The target is a bacterial ABM domain-containing protein: MLVVNRFRVPLEEGETFRAELETAHVALAACVGYVDGEIGRNVDEPGLWVLTTRWENVGSYRRALSSYDVKLRAVMVLSRAIEEPSAYEPAGPGTTLNIESTRSLG

The starting nanobody, numbered sequentially along its chain: QLQLVESGGGLVQAGGSLRLSCTASGSPFAMGWFRQGPGKEREFVAYINVIDGRTYYADSVKGRFTISRDNAKNTLYLQMNSLKSEDTAVYYCAAQDDDYGYKRVWGKGTRVTVSS

Computed backbone of the complex, before any changes:
Amino acid sequence: MLVVNRFRVPLEEGETFRAELETAHVALAACVGYVDGEIGRNVDEPGLWVLTTRWENVGSYRRALSSYDVKLRAVMVLSRAIEEPSAYEPAGPGTTLNIESTRSLG
Amino acid sequence: QLQLVESGGGLVQAGGSLRLSCTASGSPFAMGWFRQGPGKEREFVAYINVIDGRTYYADSVKGRFTISRDNAKNTLYLQMNSLKSEDTAVYYCAAQDDDYGYKRVWGKGTRVTVSS
């Protein structure tokens, strides 16, 4: 499962934000079911940042967000994310599309 | 259900002070203030982690704004000092609660206008 969080940050706050986002990433990385992740900054718009993480399943991600350590160390940074859908099921070659929006296939 | 009600906005002269309040109806574990100036996107102002009381500020408001919380009243405050015209915005209270899956819950906002 892939999670993509994007952030708009004033250029002058970039180094402070980088340190805060790194702390949030470390807290997430310590959770059960975390696979990997990366922090990036847009090459054309340097105020636009991204945190990508991969998780074994949506349940492990939700449990990570509910954990004491993530709430303590990461919530301030994660709460600054652009408000948009952030969680994606894998959809590359050889995957099965499992998510139903307004209907269920059982 | 978590609901947020802001108050305390108004018109104030540059260099003046204002105190915003936000009362929550639930039990959030984090609360904060965002603002949206004319023609701008909503931006982070200040946040408080209810678990340990740690506070966080945008660089543009550090030293001028103070966020605090009264746990008994379940009320969040933003003390705004040394106000500047660029602080003119609608100020929104935000909160996060486990019942909402980390999704931010927003108040309706309170308008602050700083005249020069």

All structures and binding outcomes here are computational predictions, not measurements.

## Candidate 1: Y102I

Binder Y102 rests against target L65, V75 and L78. Does Y102I improve complementarity at the interface?

No, predicted binding worsens. The candidate cannot be placed reliably on the target, perhaps because isoleucine is too small for this hydrophobic patch. The starting design remains the parent, on which the next candidate is built.

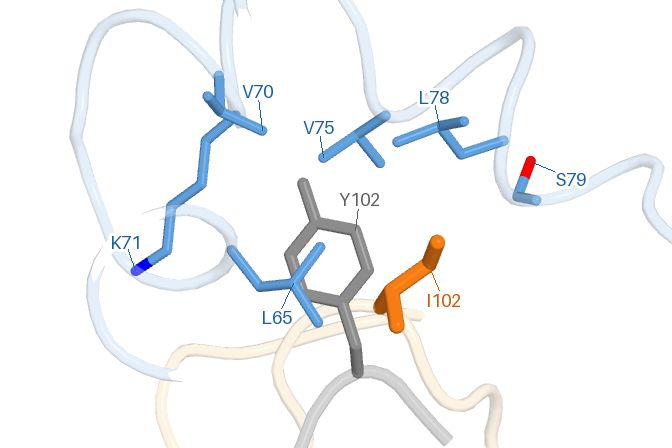
Y102I near target L65, V75 and L78, with the old side chain gray, the new one orange and target residues blue. Each close-up shows one of several predicted models, with close polar atoms joined by dashes; some don't hold up in repeat predictions, and the text doesn't count them.

## Candidate 2: Y47N and Y102W

Binder Y47 touches target M76 and S79, while binder Y102 covers the hydrophobic patch. If you tried Y47N with Y102W, what would you anticipate for binding?

A large predicted improvement, making this the parent. Binder N47 hydrogen-bonds to target S79 and the M76 backbone. Binder W102 keeps the patch, adds target V70 and K71, and hydrogen-bonds to the L65 backbone. Either the compact amide or the broader ring could be responsible.

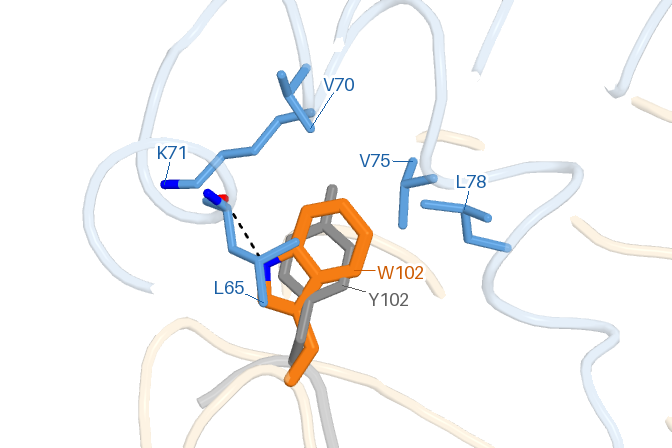
Y102W beside target L65, V70, K71, V75 and L78.

## Candidate 3: D52W

Binder D52 lies against target L72. Does the D52W variant show enhanced affinity over the parent?

No, predicted affinity is greatly diminished, and no dependable binding arrangement emerges. Tryptophan often suits a leucine neighbour, but it may be too bulky here.

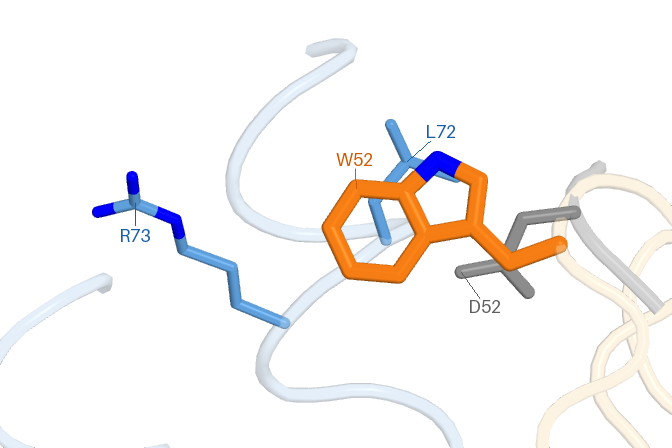
D52W near target L72 and R73.

## Candidate 4: N47Y and N49F

Binder N47 hydrogen-bonds to target M76 and S79, and binder N49 to the target backbone at K71 and L72. Do N47Y and N49F improve the fit?

No, modelled binding worsens sharply, and the binder's placement becomes uncertain. Two aromatic rings probably cannot reproduce the amides' close hydrogen bonds.

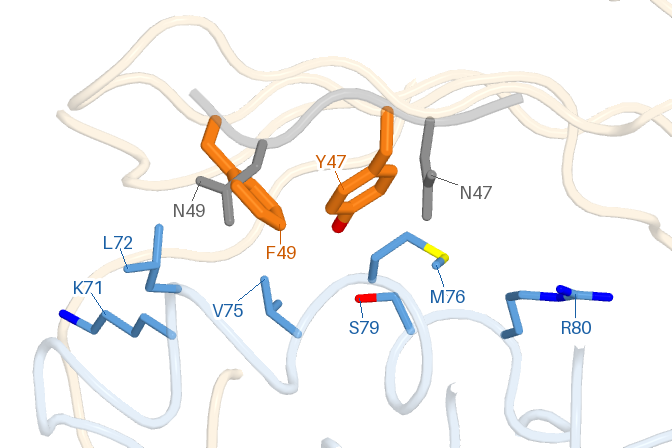
N47Y and N49F alongside target K71, L72, M76 and S79.

## Candidate 5: N49I and Q96M

Besides bonding to the backbone, binder N49 touches target M76, while binder Q96 meets target S79. What would you expect from N49I with Q96M?

A steep predicted decline. Binder M96 still meets target S79, and binder I49 lies against target V75 and M76 without the hydrogen bonds. Their loss is the likelier cause, though neither replacement is tested alone.

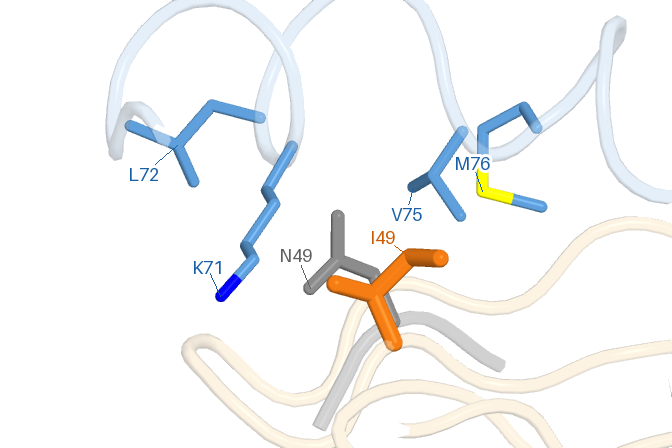
N49I beside target K71, L72, V75 and M76.

## Candidate 6: F29W

Binder F29 sits against target K71 and V75. Does F29W enhance affinity?

No, computed affinity is diminished. W29 keeps both partners, but binder W102 loses its contact with target K71 and its bond to the L65 backbone. The larger ring may displace its neighbour.

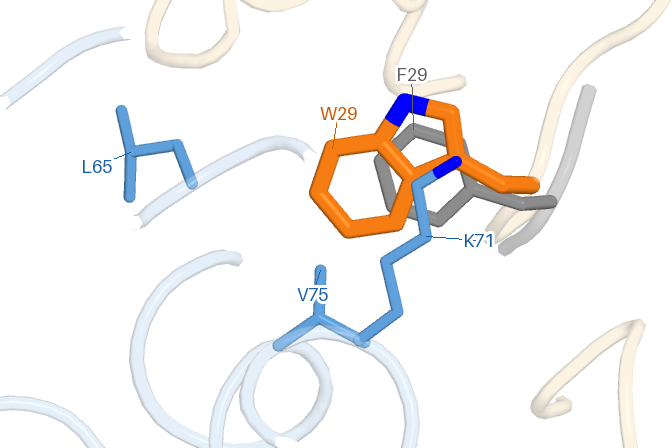
F29W near target L65, K71 and V75.

## Candidate 7: W102Y

Binder W102 spans target L65, V70, K71, V75 and L78. Does reverting it with W102Y improve complementarity?

No, predicted binding worsens. Tyrosine shifts to target Y61, L65 and L105 and lacks the backbone hydrogen bond. This single replacement shows that tryptophan contributes in its own right, plausibly through its broader surface.

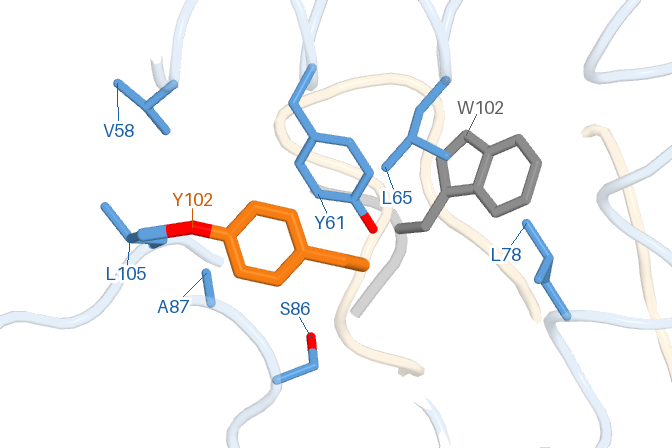
W102Y among target Y61, L65, L78 and L105.

## Candidate 8: Y100M and R104N

Binder Y100 grazes target G106, and binder R104 hydrogen-bonds to the target backbone at S79 and A81. What would you anticipate from Y100M with R104N?

Essentially no predicted change, so the parent stays. Binder M100 brushes target L65, and binder N104 keeps only the S79 bond. Binder N47 and N49 also lose some hydrogen bonding, while W102 gains a bond to target Y61. Gains may offset losses.

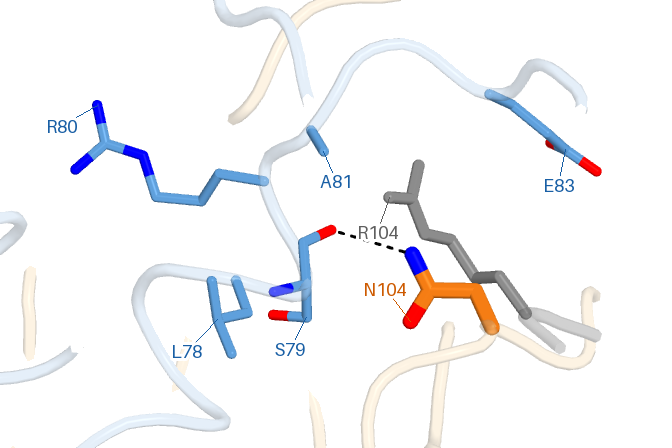
R104N near target S79, A81 and E83.

## Candidate 9: I51L and W102M

Binder I51 contacts target Y68, K71 and L72, while binder W102 covers the patch around target L65. Does combining I51L and W102M enhance affinity?

No, predicted affinity is comparable, and the parent stays. Binder L51 keeps the same partners. Binder M102 holds target L65, V75 and L78 but loses V70, K71 and the hydrogen bond. Both replacements could be neutral, or they could cancel.

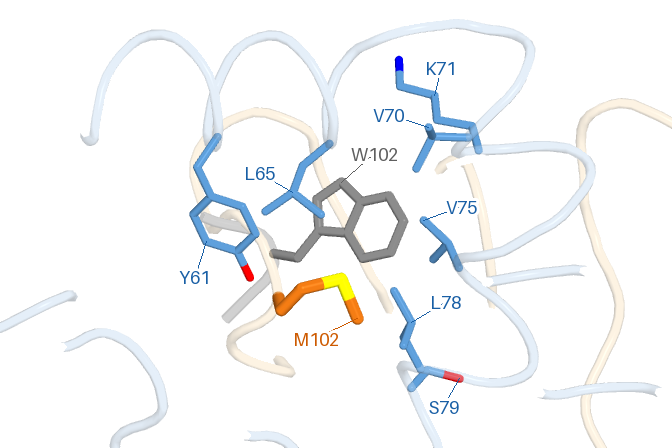
W102M beside target L65, V70, K71, V75 and L78.

## Candidate 10: W102M

The parent's W102 still covers that patch and bonds to the target's L65 backbone. Does W102M alone improve the fit?

No, computed binding worsens. Methionine now contacts only target Y61, suggesting that a flexible chain holds this surface less well than a broad ring. By implication, I51L compensates in the previous candidate.

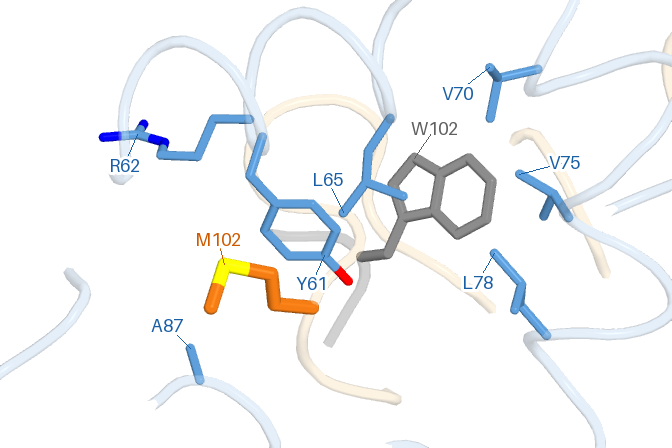
W102M near target Y61, L65, V75 and L78.

## Candidate 11: I51L

Binder I51 nestles against target Y68, K71 and L72. If you tried I51L alone, what would you expect?

A predicted improvement, and this becomes the parent. Leucine touches the same residues, so the contacts do not explain the gain. Branching farther from the backbone may let it sit more comfortably against the helix.

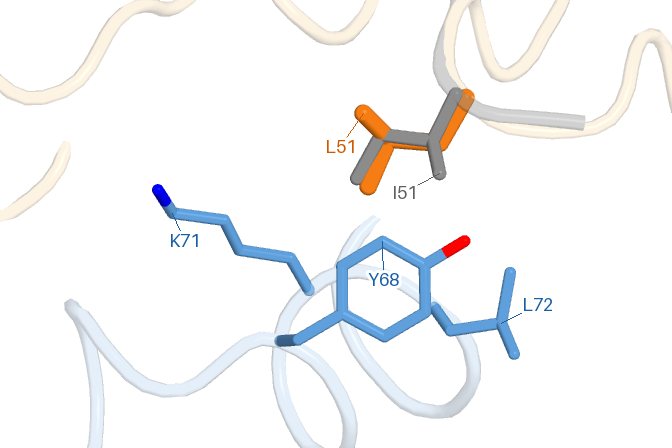
I51L beside target Y68, K71 and L72.

## Candidate 12: Y100E

In this parent, binder Y100 leans on target R62 and hydrogen-bonds to it. Does the Y100E variant show enhanced affinity?

No, modelled affinity is comparable, and the replacement is not kept. Despite a charge opposite to arginine's, glutamate finds no lasting target contact. The tyrosine's interaction appears dispensable.

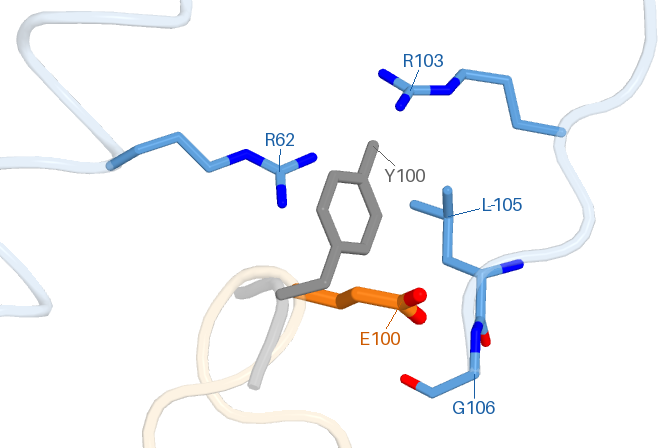
Y100E near target R62, R103, L105 and G106.

## Candidate 13: L51N and R104F

Binder L51 meets target Y68, K71 and L72, and binder R104 bonds to the target backbone at S79 and A81. Do L51N and R104F improve complementarity?

No, predicted binding worsens greatly, with no trustworthy model of the complex. Asparagine puts a polar group into a hydrophobic contact, and phenylalanine's ring cannot supply arginine's hydrogen bonds. Either could account for the loss.

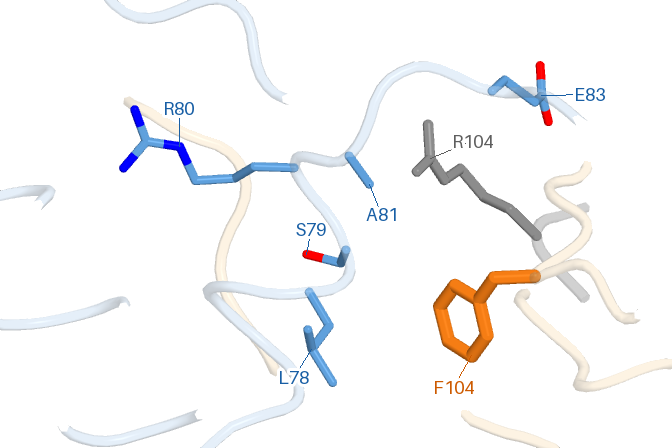
R104F beside target S79, R80, A81 and E83.

## Candidate 14: N49M and D52M

Binder N49 bonds to the target backbone at K71 and L72, and binder D52 touches that same L72. What would you anticipate from N49M with D52M?

A large predicted decline, and the binder finds no convincing position. Losing the amide's hydrogen bonds would fit the other replacements at 49, but D52M may contribute too.

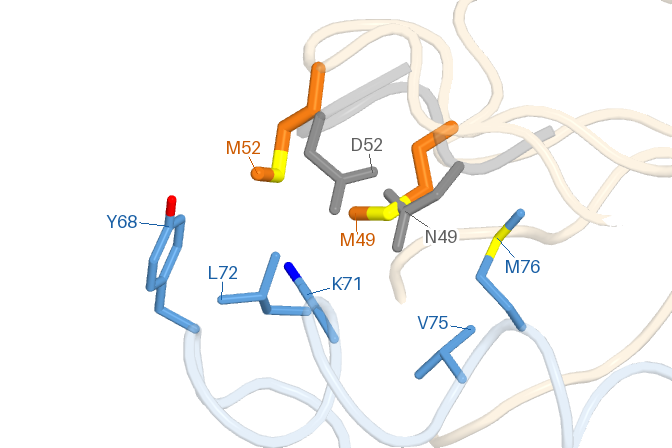
N49M and D52M near target K71, L72 and M76.

## Candidate 15: Y100D

Binder Y100 still engages target R62. Does Y100D enhance affinity over the parent?

No, computed affinity is comparable, and tyrosine stays. Like glutamate, aspartate makes no persistent target contact, again suggesting that this position contributes little.

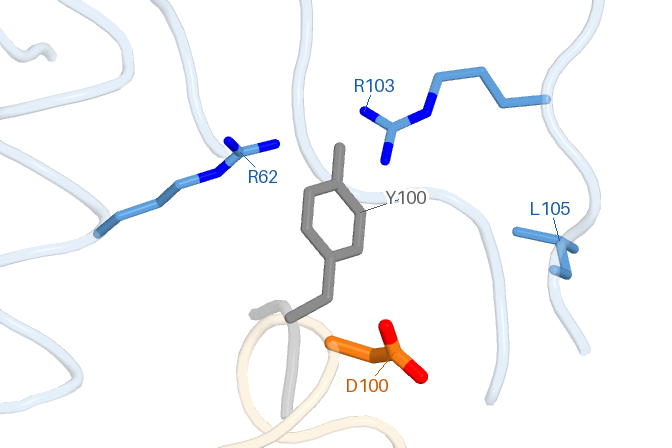
Y100D near target R62, R103 and L105.

## Candidate 16: N47Y and Y100I

Binder N47 hydrogen-bonds to target S79 and the M76 backbone, and binder Y100 to target R62. Do N47Y and Y100I improve the fit?

No, predicted binding is far weaker. Binder Y47 touches target S79 without either bond, and binder I100 has no stable partner. Since position 100 tolerates other replacements, losing N47 is the probable cause.

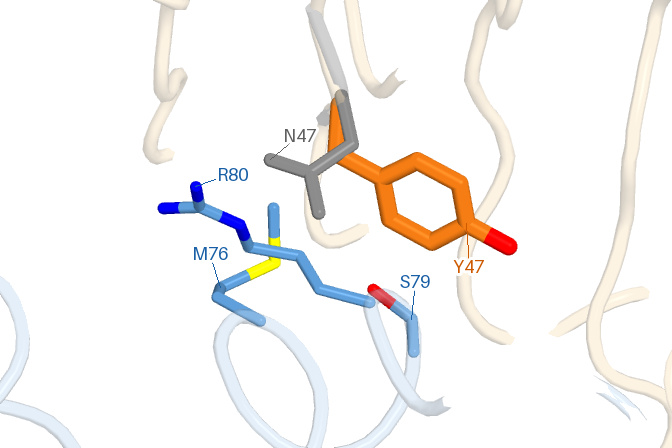
N47Y beside target M76, S79 and R80.

## Candidate 17: I48H and G101A

Binder I48 only skims target M76, and binder G101 scarcely reaches target L65. If you tried I48H with G101A, what would you anticipate?

A predicted improvement, and both are kept. Binder H48 remains peripheral, but A101 settles against target L65 and S66. Binder R104 gains a salt bridge to target E83, and binder W102 shifts onto target R62. Alanine's methyl may fill a small gap, though neither replacement is isolated.

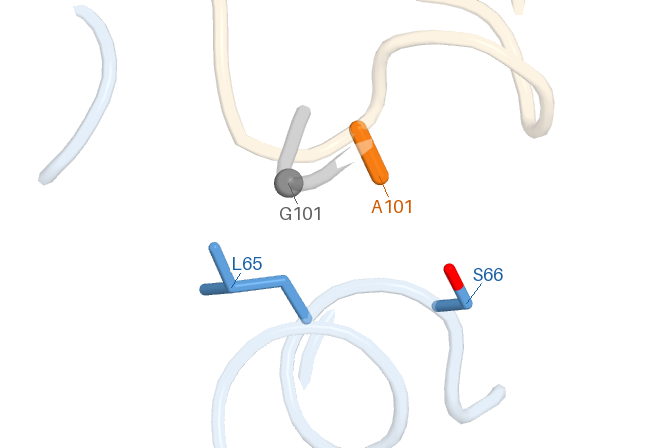
G101A near target L65 and S66, with the old binder overlaid on the new pose.

## What this target wants

Candidate 17 is the best design overall: QLQLVESGGGLVQAGGSLRLSCTASGSPFAMGWFRQGPGKEREFVANHNVLDGRTYYADSVKGRFTISRDNAKNTLYLQMNSLKSEDTAVYYCAAQDDDYAWKRVWGKGTRVTVSS

It carries Y47N, I48H, I51L, G101A and Y102W, and is predicted to bind far better than the starting nanobody.

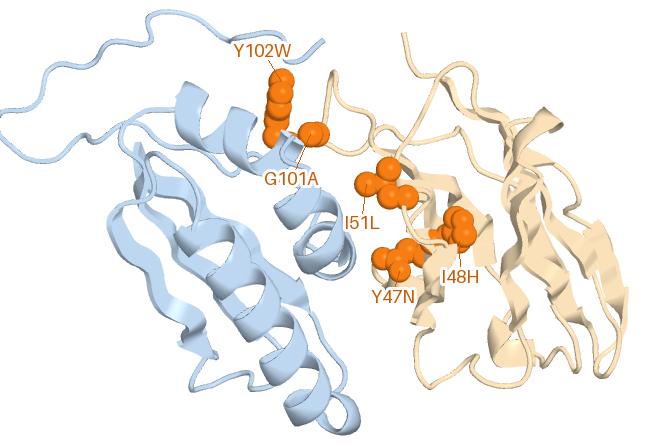
The final complex, with the target pale blue, the binder pale orange and side chains that differ from the start as orange spheres.

The predictions favor compact hydrogen-bonding side chains against the target's helical stretch from K71 to S79. Asparagines at binder positions 47 and 49 reach its backbone, and every candidate that trades either for a hydrophobic or aromatic residue fares much worse.

Around them, the models favor carefully sized hydrophobic groups: leucine at binder position 51 against target Y68, K71 and L72, phenylalanine at 29 against target K71 and V75, and tryptophan at 102. That tryptophan ends up against target R62, so its exact seat is less certain than the preference for it. Binder A101, introduced together with H48, adds contact with target L65 and S66.

Binder R104 supplies backbone hydrogen bonds and a salt bridge to target E83, although asparagine is tolerated there in one pairing. Binder E41 and D98 form salt bridges with target R8 and K71, respectively, but are never varied. Binder position 100 is permissive.

The predictions argue against tryptophan at binder positions 29 and 52, smaller side chains at 102, and pairing a polar residue at 51 with an aromatic one at 104.